# Fitting a minibinder to a carrier domain

How does a binder cover a greasy patch with charged groups in and around it? This site, on a carrier domain-containing protein from Pseudonocardiaceae, mixes exposed leucines and a valine with aspartates, which are costly to bury without a polar partner.

Target sequence: MTIAPSKSGLSTEQLVATLAELMTQGGFPTTARELNENLDALYDKWELDSLGHLDLMVALGNRFGVTITDADAEELKTPTATLHFLTTVLRVDS

Starting minibinder, 66 residues: SRSREEQYEAARRILRLAMRVLAGEEELYDEAMRGLDELLEDPDLEPRIRRVLERQRRRLEAFRAR

Predicted starting complex, target first:
């Protein structure tokens, strides 16, 4: 995937960095590089259990000012799914 | 006091409730805060669960202040 900044002010690269930051702050250390190398892995690779996953979903909604419903969270099981959701709701160019 | 599994189940229920409040079901705010406060008063609460719930409480407080 080619990552480039866009005129909307957010890039896929920035979203990955923020996701890594929020996972780490929630107690599941990772880096943007590790996420980029494992985007299709289920979150349990980082030992996110259902509590950690819900906390991450709330953190994302709060950080980006977007609504993440319980139904949305059920579909966001990988970094790829999460980034796709965020780019869709924020209109971020990949 | 609650077992470890009961603590996790209660915490997940509260996070789902908080998520609904933040998504716009503001009538659930008091219920979410009461659940948070009740669980946080448990002296046997696992430290990790306590950190998660304290973080969630701060999110709801900030939401209400908006």
């Amino acid at each position: 995937m080619t990552i480039a900044p866009s005129k909307s002010g957010l890039s896929t690269e920035q979203l990955v960095a923020t996701l890594a930051e929020l996972m780490t702050q929630g107690g599941f250390p990772t880096t943007a590089r590790e996420l980029n190398e494992n985007l299709d892995a289920l979150y349990d690779k980082w030992e996110l259990d259902s509590l950690g996953h819900l906390d991450l979903m709330v953190a994302l909604g709060n950080r980006f000012g977007v609504t993440i419903t319980d139904a949305d969270a059920e579909e966001l099981k990988t970094p790829t799914a999460t980034l796709h959701f965020l780019t869709t709701v924020l209109r971020v160019d990949s | 006091s609650r077992s470890r599994e009961e603590q996790y189940e209660a915490a997940r229920r509260i996070l789902r409730l908080a998520m609904r409040v933040l998504a716009g079901e503001e009538e659930l705010y008091d219920e979410a805060m009461r659940g948070l406060d009740e669980l946080l008063e448990d002296p046997d609460l696992e430290p990790r669960i306590r950190r998660v719930l304290e973080r969630q409480r701060r999110r709801l407080e900030a939401f209400r202040a908006r």

The binder's helix 1 lies along target L51, L54, V58 and I68, while helix 3 offers arginines to target D49 and D55. All structures and binding outcomes here are computed, and none has been tested in an experiment. Each variant is built on and compared with the best design so far, called the baseline. Mutations always refer to the binder.

## R16→V

Problem: What happens when a small, branched valine replaces this helix 1 arginine?

Solution: Predicted binding is essentially unchanged, so the baseline stays. R16 packs against target L54 and forms a salt bridge with target D70, whereas valine only touches D70. Binder Y8 gains contacts with target D49 and S50, which may compensate.

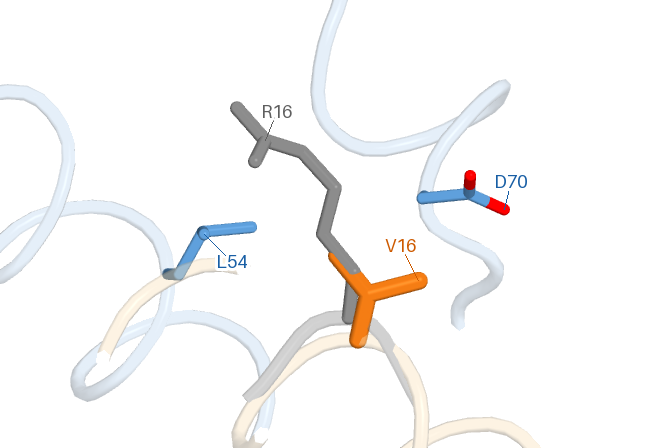
R16→V near target L54 and D70, with the old side chain gray, the new one orange and target residues blue. Dashes in these pictures mark polar contacts in a single prediction; a bond that most other predictions lack is treated as absent in the text.

## L15→N

Problem: Can a polar side chain of similar size replace leucine in helix 1?

Solution: Predicted binding is much weaker. L15 rests on target L54 and D55, and with asparagine no reliable binding pose emerges. An amide is probably a poor cover for the hydrophobic L54.

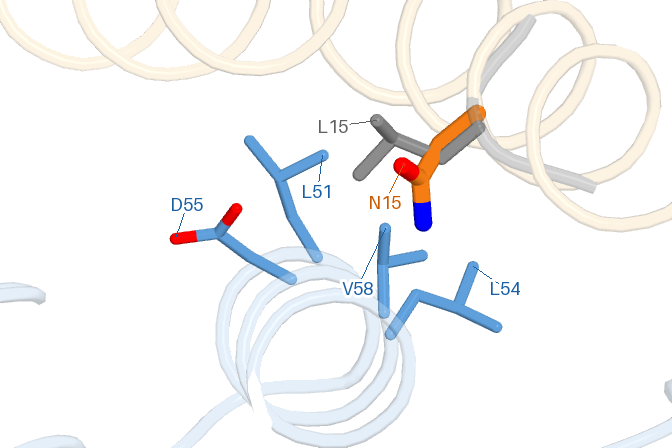
L15→N laid onto the baseline pose, with target L51, L54, D55 and V58.

## M19→F

Problem: How does an aromatic ring fare further along helix 1?

Solution: It is predicted to be strongly deleterious. Phenylalanine keeps methionine's contacts with target V58 and I68 and adds L54, T69 and D70, but binder R12 loses its packing on target L54. The rigid ring may fit poorly despite touching more.

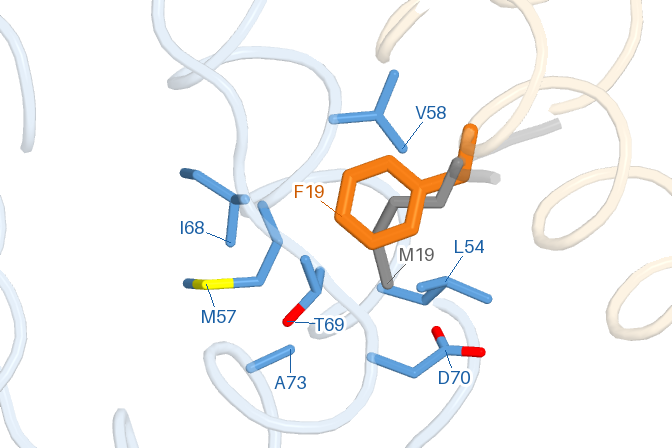
M19→F among target L54, V58, I68, T69 and D70.

## R55→S

Problem: What does shrinking this helix 3 arginine to serine do?

Solution: Predicted binding is reduced. Binder R55 packs on target G26 and pairs with target D55. Serine, short and uncharged, makes no lasting contact.

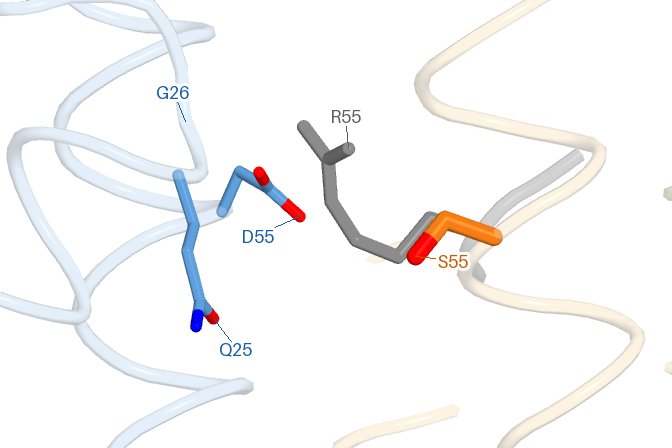
R55→S beside target Q25, G26 and D55.

## R12→E/L15→F/R16→N/M19→Y

Problem: What if helix 1 trades two arginines for shorter polar residues and gains two rings?

Solution: The set is predicted to weaken binding. E12 keeps a hydrogen bond to target S50 but loses packing on L51, and F15 spreads onto target L51 and V58. N16 gives up the salt bridge to target D70, and Y19 loses target I68. No single mutation can be blamed from this variant alone.

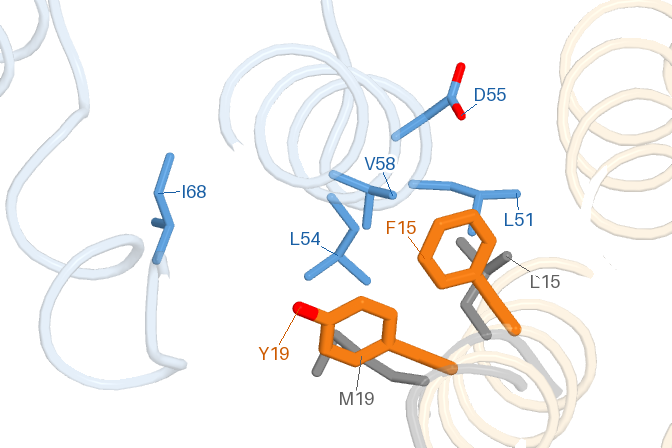
M19→Y and L15→F near target L51, L54, D55, V58 and I68, with the old binder laid onto the new pose.

## R16→N

Problem: How does this asparagine behave alone?

Solution: Predicted binding is weaker. N16 still touches target L54 but no longer reaches D70. Valine also lacks the salt bridge and is tolerated, so lost charge cannot be the whole explanation. Valine's remaining contact with target D70 may matter.

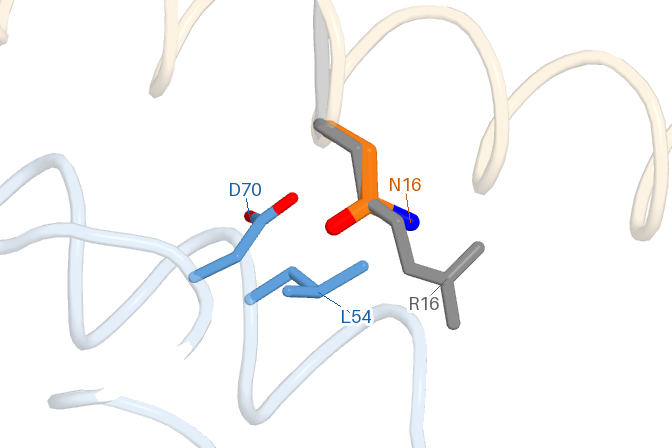
R16→N with target L54 and D70.

## R16→Q/M19→V/R48→Q/R59→E

Problem: What follows from replacing three arginines and shortening residue 19?

Solution: Predicted binding is sharply reduced, and the model finds no dependable pose. The arginines pair with target D70, D49 and D55 respectively, and M19 covers target V58 and I68. Losing positive charge against an acidic site plausibly contributes, though the effects cannot be separated.

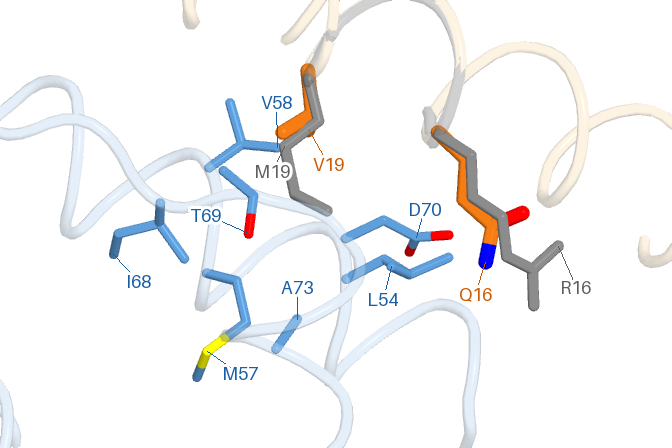
M19→V and R16→Q laid onto the baseline pose, near target L54, V58, I68 and D70.

## A11→L/R12→Q/R55→K/R66→M

Problem: How do mutations in helix 1, helix 3 and the terminal loop combine?

Solution: Together they are predicted to weaken binding greatly. L11 still meets target L51, Q12 bonds to S50, and K55 pairs with D55. However, residue 12 leaves target L51, residue 55 leaves G26, and binder V52 leaves target D55. M66 drops a faint contact with target N62. These modest losses do not clearly explain so large a fall.

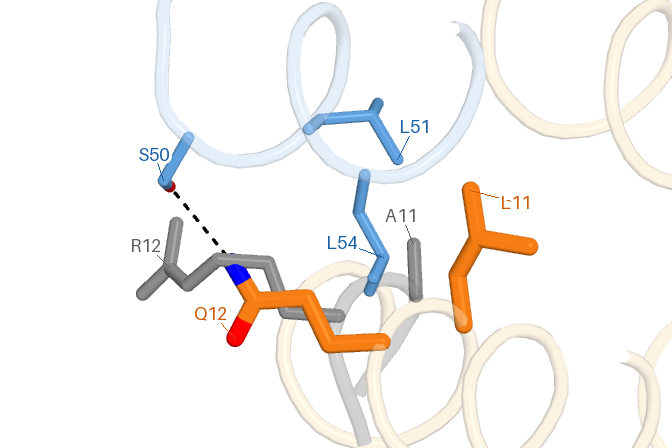
R12→Q and A11→L beside target S50, L51 and L54.

## R55→M

Problem: Can a long, uncharged side chain stand in for this arginine?

Solution: The swap is predicted to be deleterious. Like serine, methionine holds neither target G26 nor D55. Length alone appears insufficient, which suggests that the charged tip matters.

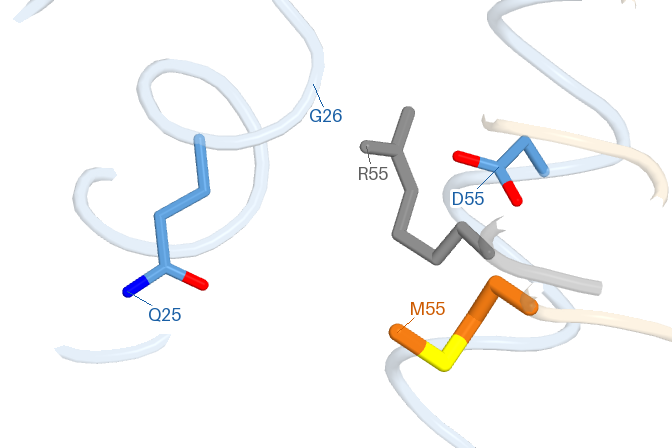
R55→M with target Q25, G26 and D55.

## Q56→Y

Problem: What does a tyrosine do at this helix 3 position?

Solution: Predicted binding is far weaker. Glutamine only grazes target V58, while tyrosine packs on V58 and D55 and hydrogen-bonds to D55. Meanwhile binder V52 and R59 lose their contacts with target D55, suggesting that the ring crowds its neighbours.

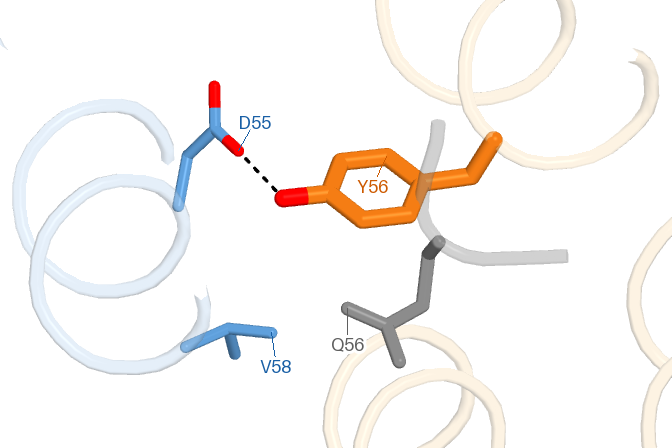
Q56→Y next to target D55 and V58.

## Y8→T/A11→L/L15→A/V52→L

Problem: What if bulk shifts from positions 8 and 15 to positions 11 and 52?

Solution: Predicted binding is reduced. T8, L11 and L52 all keep touching target L51, and binder Q56 gains a hydrogen bond to target D55. A15 retains target L54 but loses D55. Thinner packing there is a possible cause, though it is not tested alone.

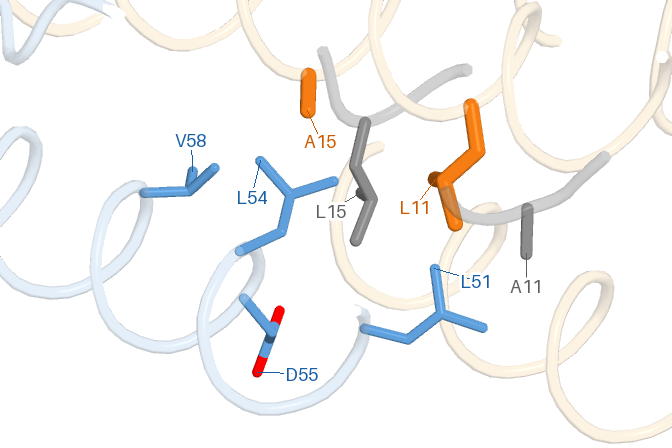
L15→A and A11→L against target L51, L54, D55 and V58.

## R48→H/V52→L/R55→Y/R66→E

Problem: How does the binder respond to three mutations in helix 3 and an acidic terminal residue?

Solution: The combination is predicted to be highly deleterious, leaving no credible pose. It removes the arginines that pair with target D49 and D55, enlarges a residue on target L51, and changes one that skims target N62. The loss of R55 fits earlier results, but the others may contribute.

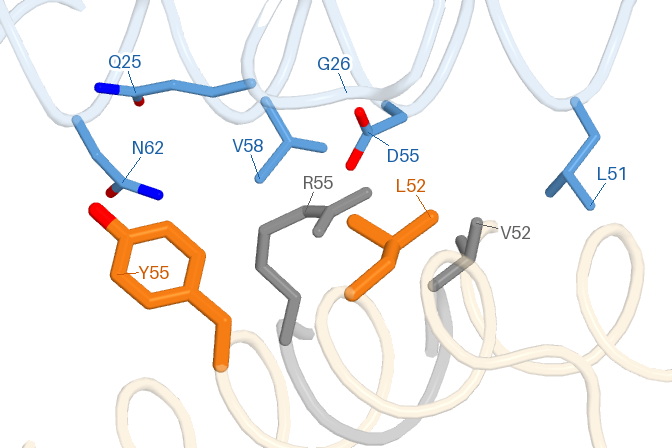
R55→Y and V52→L near target Q25, G26, L51 and D55.

## M19→L

Problem: What does leucine do in place of this methionine?

Solution: Predicted binding is improved, and this variant becomes the baseline. L19 keeps target V58 and I68 and adds M57. A compact, branched side chain seems to fill this hydrophobic spot better than flexible methionine or bulky phenylalanine.

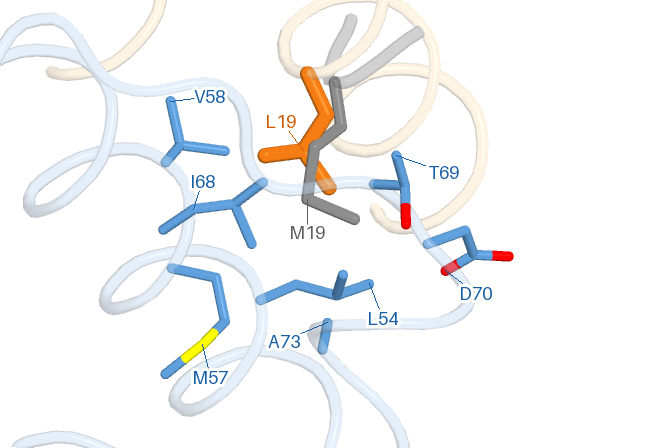
M19→L among target L54, M57, V58 and I68.

## Y8→L

Problem: Does it matter whether this early helix 1 residue is aromatic?

Solution: The mutation is predicted to be neutral and is not kept. Both side chains pack on target L51, so a hydrophobic contact appears sufficient. Elsewhere, gains at target L51 and V58 accompany losses at N62.

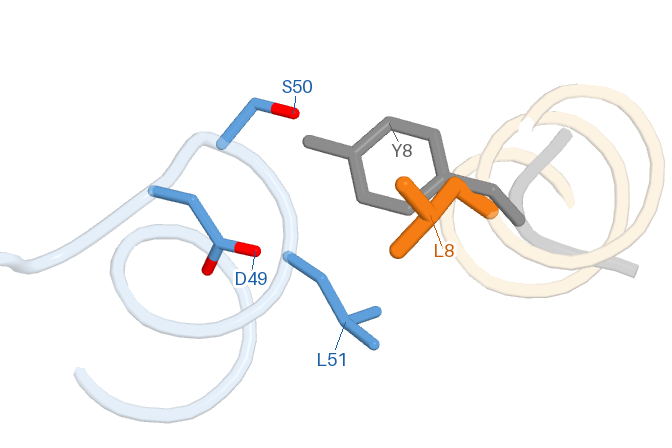
Y8→L with target D49, S50 and L51.

## Q56→N

Problem: What comes of shortening this glutamine by one carbon?

Solution: Predicted binding is stronger, so N56 joins L19 in the baseline. It trades packing on target V58 for a hydrogen bond to D55, while binder R66 loses its bond to target N62. Tyrosine also bonds to target D55, so asparagine's advantage is probably doing so without crowding.

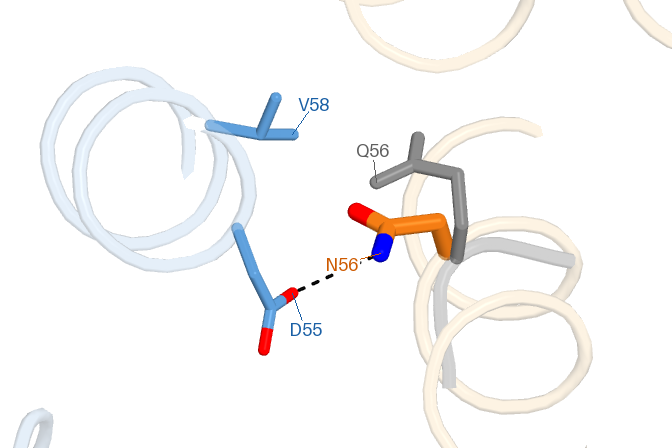
Q56→N beside target D55 and V58.

## R12→E/A18→L/L22→Y/A23→G

Problem: What do a charge reversal, two larger residues and a glycine do to helix 1?

Solution: They are predicted to strengthen binding, and all four carry forward. E12 keeps the hydrogen bond to target S50 and adds one to the L51 backbone. L18 packs on target V58, as alanine does. Y22 turns glancing contacts into packing on target V58, G61 and N62, and the G23 backbone bonds to target T67. Binder A11 and V52 lose target L51, while R48 gains it. The credit belongs to the group.

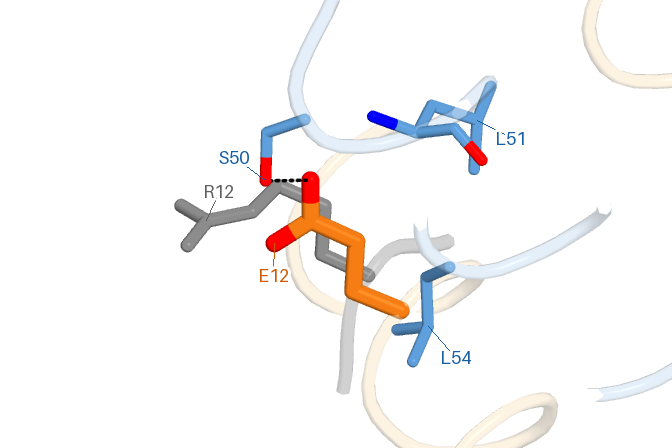
R12→E with target S50, L51 and L54.

## E12→D

Problem: What if the new glutamate becomes a shorter aspartate?

Solution: Predicted binding is about the same, and E12 stays. Aspartate loses both hydrogen bonds and only brushes target S50, L51 and L54. The contacts do not explain this tolerance, which cautions against crediting those bonds for the previous gain.

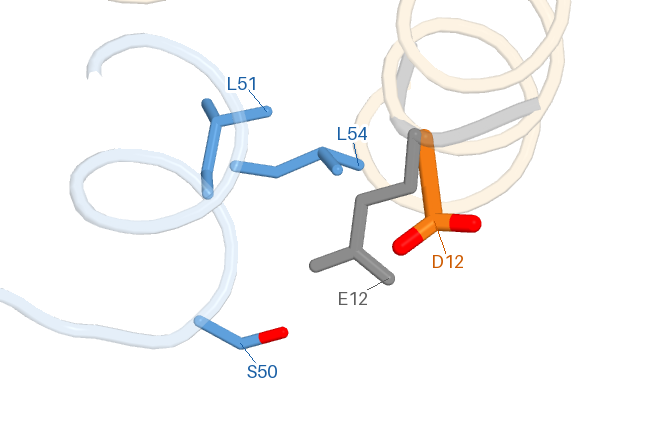
E12→D near target S50, L51 and L54.

## L15→I

Problem: Can leucine's isomer take its place?

Solution: Isoleucine is predicted to weaken binding. L15 now spans target L54, D55 and V58, whereas I15 reaches only L54. Binder L18 and L19 also lose target V58 and M57, respectively. Shape evidently matters as well as hydrophobicity.

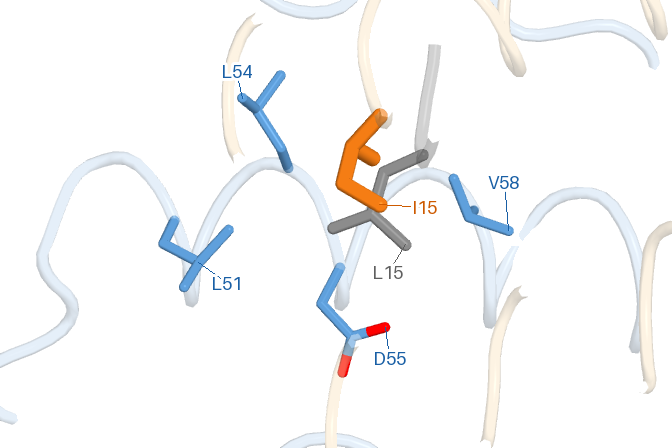
L15→I against target L51, L54, D55 and V58.

## R59→S

Problem: What happens when this helix 3 arginine is cut back to serine?

Solution: Predicted binding is effectively unchanged, so R59 stays. Serine gives up a hydrogen bond to target Q25, a salt bridge with D55 and packing on A59. Binder R66 regains its bond to target N62, and the binder's R55 and N56 may satisfy target D55 well enough.

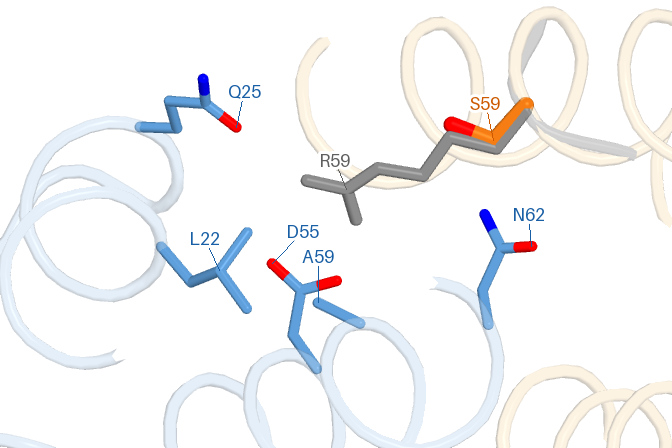
R59→S with target Q25, D55, A59 and N62.

## The final design

The best design carries R12→E/A18→L/M19→L/L22→Y/A23→G/Q56→N. Its predicted binding is much stronger than the starting design's, and its interface is modelled with confidence.

Final sequence: SRSREEQYEAAERILRLLLRVYGGEEELYDEAMRGLDELLEDPDLEPRIRRVLERNRRRLEAFRAR

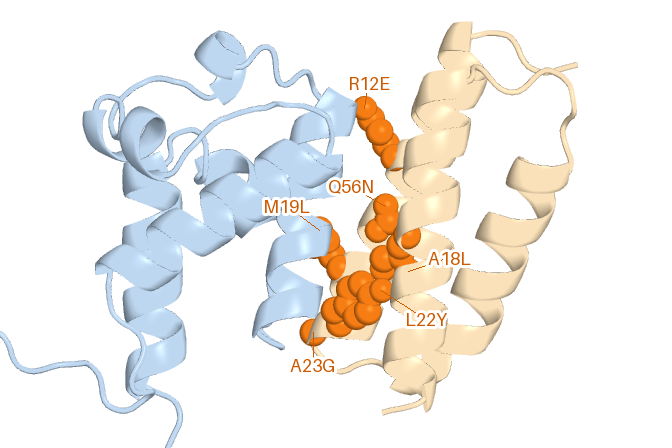
The final complex, with the target pale blue, the binder pale orange and side chains that differ from the start as orange spheres.

## What this target wants

The predictions favor a closely fitted hydrophobic stripe on helix 1, with leucine at binder position 15 over target L54 and V58, and leucine at 19 against target M57, V58 and I68. Binder L18, Y22 and G23 accompany this stripe, although their support comes only as a group with E12.

On helix 3, the predictions favor arginine at 55 and a small hydrogen-bonding residue at 56, both directed at target D55. Binder R48 pairs with target D49 but is never tested alone. Other positions allow some freedom, with leucine tolerated at 8, aspartate at 12, valine at 16 and serine at 59.

The changes to avoid, by these predictions, are asparagine or isoleucine at 15, asparagine at 16, large rings at 19 or 56, and uncharged replacements at 55. Variants that remove several arginines at once also fare poorly. At this site, fit appears to matter more than the number of residues touched.